Engineer: The site on this Spirosoma response regulator mixes hydrophobic side chains with acidic and small polar ones. How does a nanobody cover the greasy parts without burying polar groups that then lack a partner?

The target sequence is: MQYTILVVDDDDDDFMLLSSLIKQCHQDVTLHYAQNGLEATQKLINGLHPNLILVDVQMPLMDGYELVVWLMDSASWRHIPIVIWTGEISEREVTRYYRAGVNSLLLKQTALEDIDAFCTYWLKLVQLPQLIWQDNIHE

The starting nanobody is: EVQLVESGGGLVQPGRSLTLSCAASGSISSKSLMGWYRQAPGKQRELVAAILGKHTDYADSVKGRFTISRDNAKNSIYLQMNSLRPEDTALYYCARIVGDDDERNYWGQGTQVTVSS

Co-folded model of the target and the binder:
């Protein structure tokens, strides 16, 4: 089963580390990278269809929140799980992202230190959406 | 619910500038993905500039010449078009982009820009 993950993170080093570690999973995973929310929207509009979206919201930029709100307002993408994966986040921001509709929030270091747990949960235990291009009107 | 009205188009000579304005009747915010599209005669509509939050992006053909901006207090977005070329001649549309399908977007009626010597 092939999985496509969109990673939205302004830190190339963190993306490259994830890219290296995810190859240790027993699943066929393709990662796509966007450096900010606007770039992520352009990849989606131009035909990228991920099963899972990881959004880093650490740093002074607020466009991770803007991206989440935009995704949740869209019939085209609101079914795709959005997972915040970030190095730090305040309790106020945790609440804010859950209110906006994110699926879950992972601390980046914890996930990277145990990539097998990440892969087991998201790529083995969870039924991720698999788009069939014609049949999503019954929800 | 969101209505968009473009203005600022016209006939200009090559090398000149125009500013397009797009006034929204409904609320738009930094969380709205807004864009300017253009459609030249016989061509498909193309995205030329987009803005989400503080980030902007441009089609290669207009980079360095066009600037998109947002004024939340005026509920408006703008397109500053410098160094206009005949190839920029088109009907320009403001849009709130909400999906991968143009039919889901909110569109203005368009404003014509004609660049002719």
């Amino acid at each position: 089963m092939q999985y496509t993950i969109l990673v939205v993170d302004d830190d190339d080093d963190d993306f490259m580390l994830l890219s290296s570690l995810i190859k240790q999973c027993h699943q066929d995973v393709t990662l796509h990278y966007a450096q900010n929310g606007l770039e992520a929207t352009q990849k989606l509009i131009n035909g990228l269809h991920p099963n899972l979206i990881l959004v880093d919201v650490q740093m002074p930029l607020m466009d991770g929140y803007e991206l989440v709100v935009w995704l949740m307002d869209s019939a085209s993408w609101r079914h795709i799980p959005i997972v915040i994966w970030t190095g730090e986040i305040s309790e106020r921001e945790v609440t804010r992202y859950y209110r906006a509709g994110v699926n879950s929030l992972l601390l980046k270091q914890t996930a990277l230190e145990d990539i097998d747990a990440f892969c087991t949960y998201w790529l083995k235990l969870v039924q991720l959406p698999q788009l069939i291009w014609q049949d999503n009107i019954h929800e | 619910e969101v209505q968009l009205v473009e203005s600022g188009g016209g006939l200009v000579q090559p090398g000149r500038s125009l500013t397009l304005s797009c006034a929204a009747s409904g609320s738009i915010s930094s969380k709205s993905l807004m864009g300017w599209y253009r459609q030249a005669p016989g061509k498909q509509r193309e995205l030329v500039a987009a803005i989400l939050g503080k980030h902007t992006d441009y089609a290669d053909s207009v980079k360095g010449r066009f600037t998109i901006s947002r004024d939340n207090a005026k509920n408006s977005i703008y397109l500053q078009m410098n160094s206009l070329r005949p190839e920029d001649t088109a009907l320009y549309y403001c849009a709130r982009i909400v999906g991968d399908d143009d039919e889901r977007n909110y569109w203005g009626q368009g404003t014509q820009v004609t660049v002719s010597s």

Analyst: That depends on the size and chemistry of each side chain facing the site. All structures and binding outcomes here are computed, not measured. Numbering is sequential along each chain and follows no antibody scheme.

Engineer: The binder's Leu33, in CDR1, rests against the target's Thr41 and Trp70. Where does Leu33→Ser land relative to the starting design?

Analyst: Far below it in predicted binding, with no reliable bound pose. Serine is short and polar, so it probably leaves bare the surface that leucine covers.

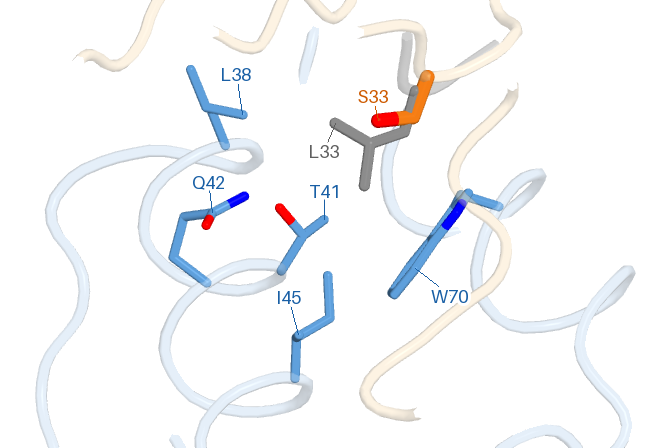
Leu33→Ser is overlaid on the earlier pose, with the old side chain gray, the new one orange, and target residues including Thr41 and Trp70 blue. Each close-up shows one of several predicted models, with close polar atoms joined by dashes; only those that persist from model to model count as bonds in the text.

Engineer: Leu33→Lys offers those same two target residues a longer side chain. Gain, loss, or wash?

Analyst: A large predicted loss, again without a trustworthy pose. Length apparently cannot replace leucine's branched shape, and burying a charge is usually costly.

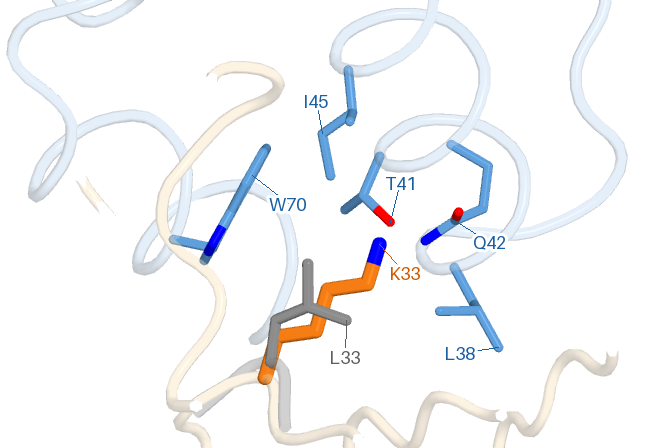
Leu33→Lys is overlaid on the earlier pose beside target Thr41, Ile45 and Trp70.

Engineer: Ser30 in CDR1 hydrogen-bonds to the target's Glu66. With Ser30→Asn, does predicted binding drop?

Analyst: No, it holds about steady. Asparagine touches Glu66 without that hydrogen bond, while the binder's Arg104 gains one to the target's Ser76. The changes may offset each other, or both may matter little. Ser30 stays.

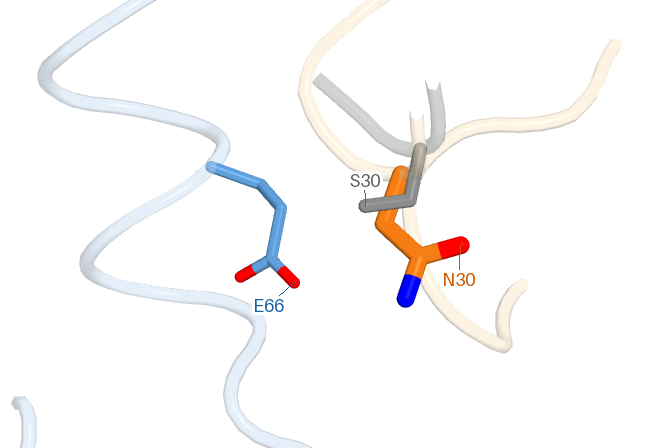
Ser30→Asn is shown with target Glu66.

Engineer: Gly53 in CDR2 only grazes the target's Glu66. Briefly, what does Gly53→Arg do to binding?

Analyst: It is predicted to impair it severely, and no dependable pose emerges. Acidic target residues lie nearby, but arginine may be too bulky, or the loop may need glycine's backbone freedom.

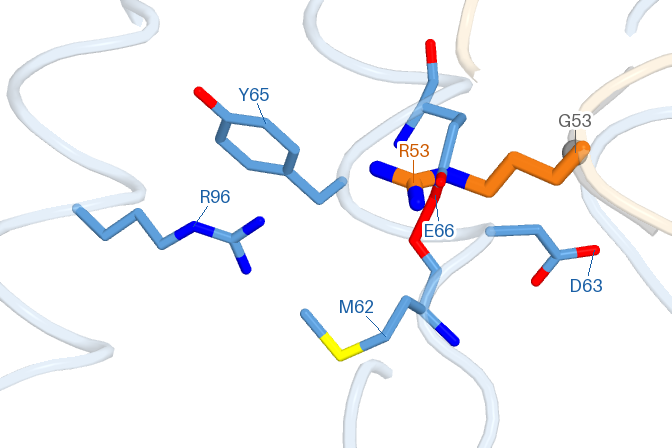
Gly53→Arg is overlaid on the earlier pose near target Asp63, Tyr65 and Glu66.

Engineer: Arg104 in CDR3 brushes the target's Ala75. Where does Arg104→Trp land?

Analyst: Far below the starting design in the predictions. The pose is uncertain, and arginine's slight contact does not explain so large a fall.

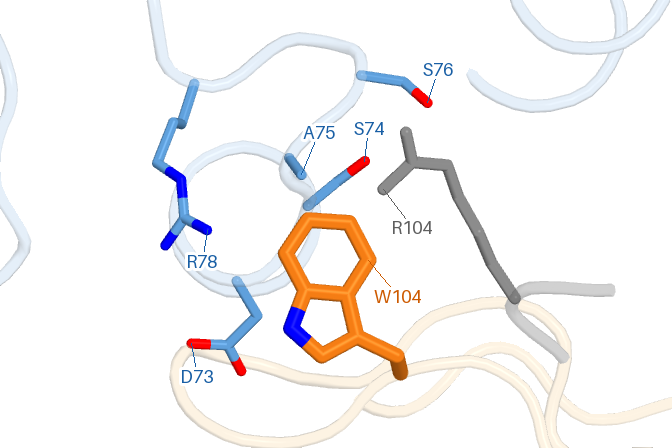
Arg104→Trp is overlaid on the earlier pose near target Ser74, Ala75 and Ser76.

Engineer: His55 in CDR2 lies against the target's Asn36, Leu38 and Asp63, and hydrogen-bonds to that aspartate. Is His55→Gly a gain, a loss, or a wash?

Analyst: A predicted loss, with no convincing placement of the binder. Removing the ring presumably sacrifices both the packing and the hydrogen bond, and may loosen the loop.

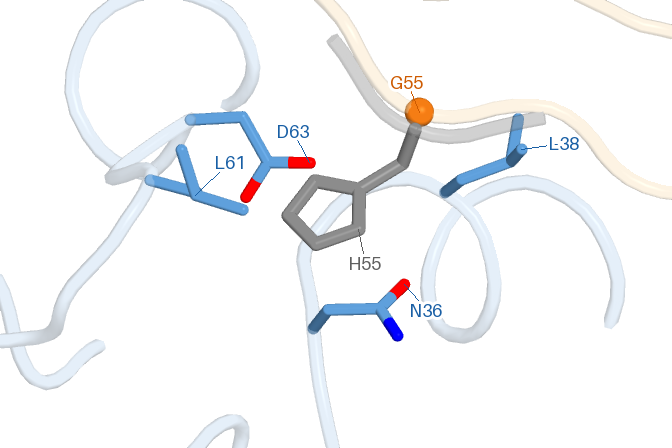
His55→Gly is shown with target Asn36, Leu38 and Asp63.

Engineer: Back at the binder's Leu33, against target Thr41 and Trp70, judge Leu33→Asn. Does predicted binding drop?

Analyst: Yes, steeply, and the pose is unresolved. Asparagine is branched and close to leucine in size, but polar. Taken with serine and lysine, it suggests that this position needs a hydrophobic side chain.

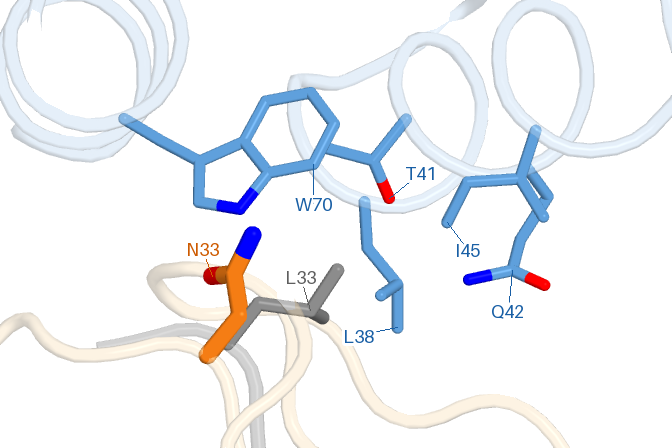
Leu33→Asn is overlaid on the earlier pose beside target Leu38, Thr41 and Trp70.

Engineer: Ala50 in CDR2 just reaches the target's Leu38 and Gln42. What does Ala50→Asn mean for binding?

Analyst: Weaker binding is expected. There is no reliable pose to inspect, but an amide beside Leu38 might give up water without finding a good hydrogen-bond partner.

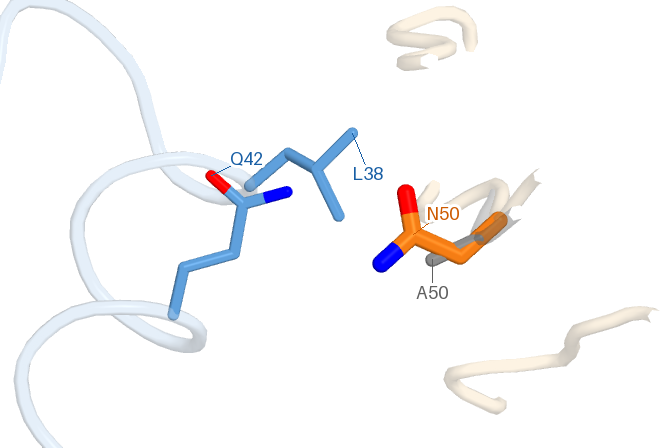
Ala50→Asn is shown with target Leu38 and Gln42.

Engineer: Asp100 in CDR3 hydrogen-bonds to the target's Ser76 and leans on its Trp77. Where does Asp100→Pro land relative to the start?

Analyst: Above it in predicted binding, so this becomes the best design so far. Proline gives up the hydrogen bond and sits against both Ser76 and Trp77. Its nonpolar ring probably suits the tryptophan better than a carboxylate does, and it may also steady the loop.

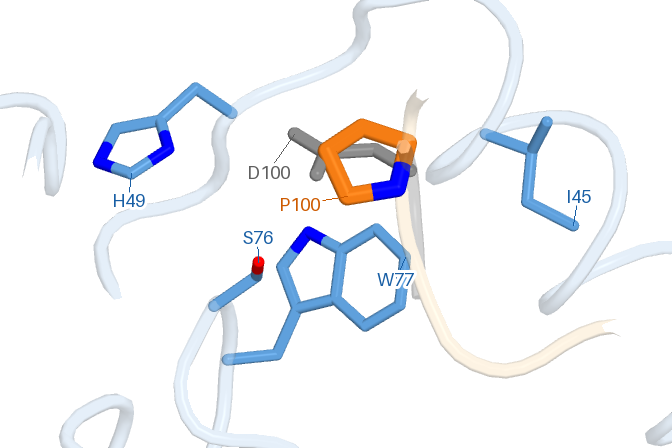
Asp100→Pro is shown with target Ser76 and Trp77.

Engineer: With that proline now against target Ser76 and Trp77, is Pro100→Lys a gain, a loss, or a wash?

Analyst: A predicted loss. Lysine keeps contact with Trp77 and forms a hydrogen bond to the target's His49. Both charged residues at this position make a hydrogen bond yet trail proline, which suggests that compact packing or rigidity counts for more. Pro100 stays.

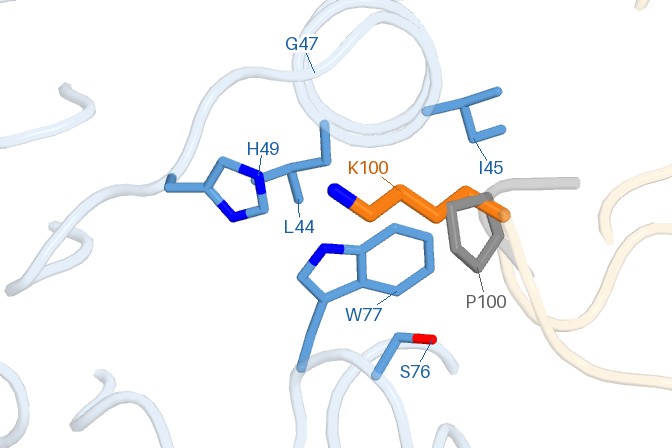
Pro100→Lys is shown with target His49, Ser76 and Trp77.

Engineer: In the Pro100 design, the binder's Arg104 skims the target's Asn136 and Ile137. Does predicted binding drop with Arg104→Trp in this setting?

Analyst: Yes, it drops. Tryptophan settles against the target's Ala75, which may offer too little surface to repay fitting in such a large ring. It is disfavored with either aspartate or proline at binder position 100.

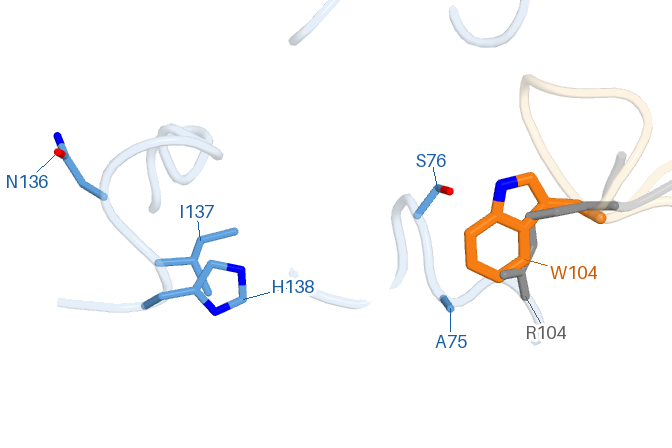
Arg104→Trp is shown with target Ala75, Asn136 and Ile137.

Engineer: Arg104→Glu reverses the charge of that same residue, at the edge of target Asn136 and Ile137. Briefly, the effect on binding?

Analyst: It is predicted to improve it, making Asp100→Pro + Arg104→Glu the best design so far. Glutamate hydrogen-bonds to the target's Ser76, and may fit this polar spot better than the larger arginine or tryptophan. The bond may not be the whole reason, since arginine also reaches Ser76 in the Ser30→Asn variant without a net gain.

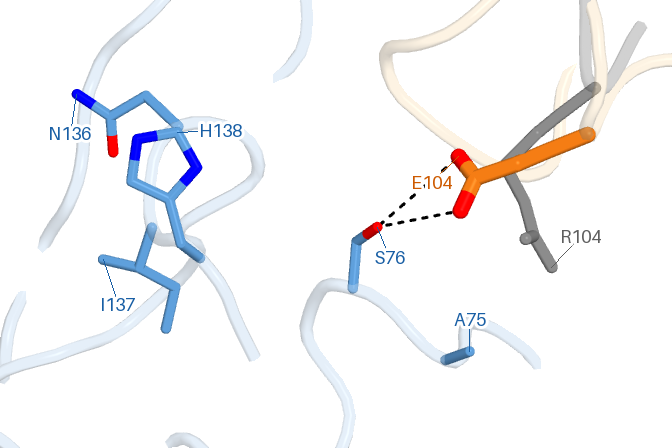
Arg104→Glu is shown with target Ser76, Asn136 and Ile137.

Engineer: The binder's Ala50 still makes only glancing contact with target Leu38 and Gln42. Where does Ala50→Ile land relative to the best design so far?

Analyst: On par in the predictions, so Ala50 stays. Isoleucine fits against both residues, and the neighboring contacts shift. Binder Lys54 gains a backbone hydrogen bond to target Asp63, binder His55 trades packing against Asp63 for target Met62, and binder Asp57 loses contact with Leu38. These changes may cancel. The position seems to tolerate nonpolar bulk better than asparagine's amide.

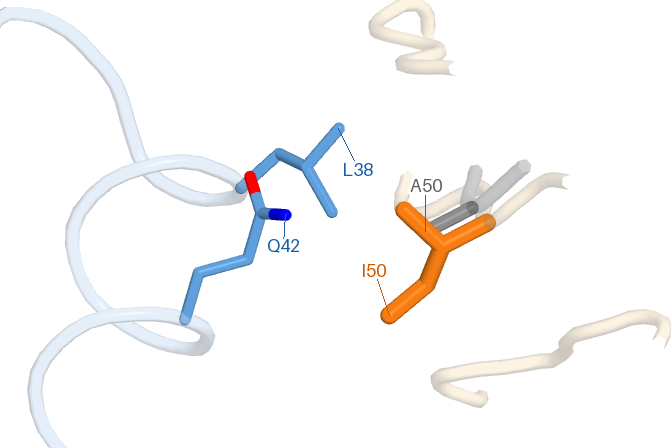
Ala50→Ile is shown with target Leu38 and Gln42.

Engineer: Ser30→Thr alters the CDR1 residue that hydrogen-bonds to target Glu66. Gain, loss, or wash?

Analyst: A predicted wash. Threonine also carries a hydroxyl and keeps the bond, while its extra methyl group appears to add little. Ser30 is retained.

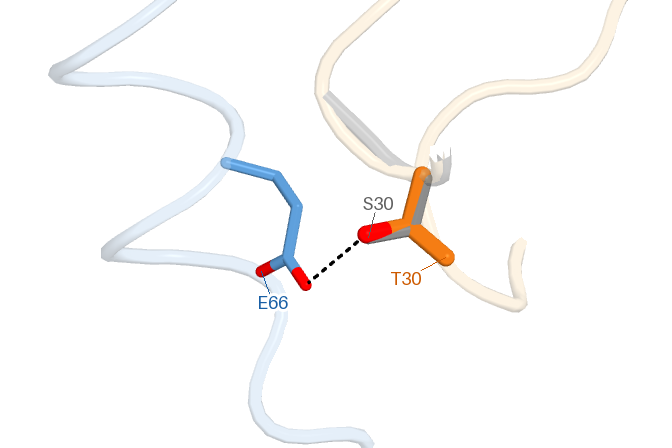
Ser30→Thr is shown with target Glu66.

Engineer: Leu52 in CDR2 nestles against the target's Leu38 and Glu66. Judge Leu52→Val: does predicted binding drop?

Analyst: Yes, sharply, leaving no credible pose. Valine is hydrophobic too, but it is shorter and branches closer to the backbone, so leucine's reach and shape probably matter.

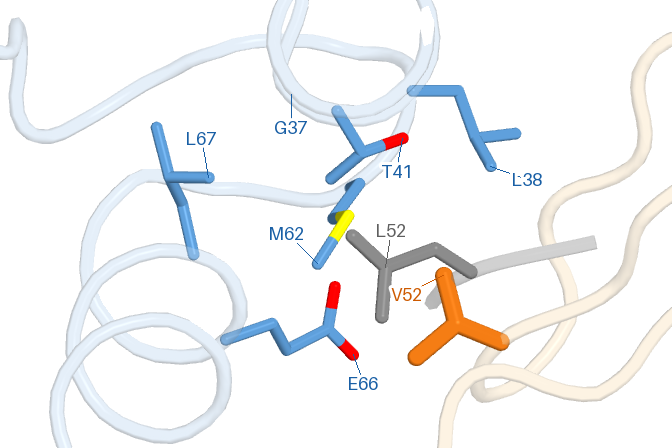
Leu52→Val is overlaid on the earlier pose beside target Gly37, Leu38 and Glu66.

Engineer: Which design comes out best overall?

Analyst: The one carrying Asp100→Pro + Arg104→Glu. Its predicted binding is far better than that of the start, though confidence in the modelled interface is only moderate.

Its sequence is: EVQLVESGGGLVQPGRSLTLSCAASGSISSKSLMGWYRQAPGKQRELVAAILGKHTDYADSVKGRFTISRDNAKNSIYLQMNSLRPEDTALYYCARIVGPDDEENYWGQGTQVTVSS

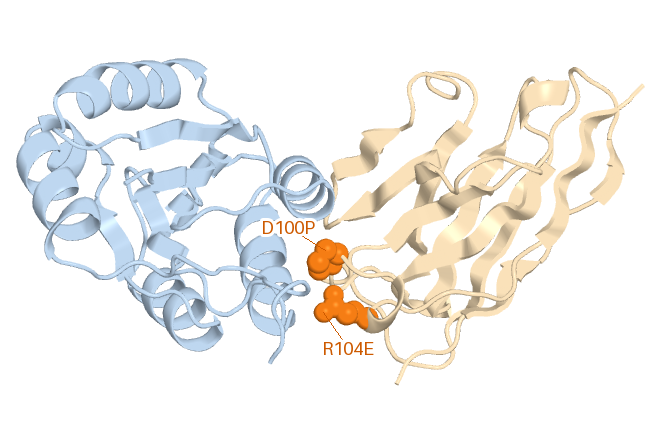
The whole final complex shows the target in pale blue and the binder in pale orange, with the side chains from Asp100→Pro + Arg104→Glu as orange spheres.

Engineer: So what does this target want from a binder?

Analyst: The predictions favor leucine at binder positions 33 and 52, the first against target Thr41 and Trp70, the second against target Leu38 and Glu66. Beside them, binder His55 supplies both packing and a hydrogen bond to target Asp63. In CDR3, they favor a compact, rigid Pro100, which in the final model meets target Ser76, Trp77 and Trp133, and Glu104 as a hydrogen-bond acceptor for Ser76.

The model also lays binder Lys31 along target Tyr65, Glu66 and Val69, and gives binder Ile97 and Val98 backbone hydrogen bonds to target Trp70 and Ser74, respectively, though no variant tests those positions. There is some latitude at binder position 30, which accepts serine, threonine or asparagine, and at 50, which accepts alanine or isoleucine.

On the binder, the predictions argue against polar or charged residues at 33, asparagine at 50, shortening Leu52 to valine, arginine in place of Gly53, stripping away the His55 ring, aspartate or lysine at 100, and tryptophan at 104.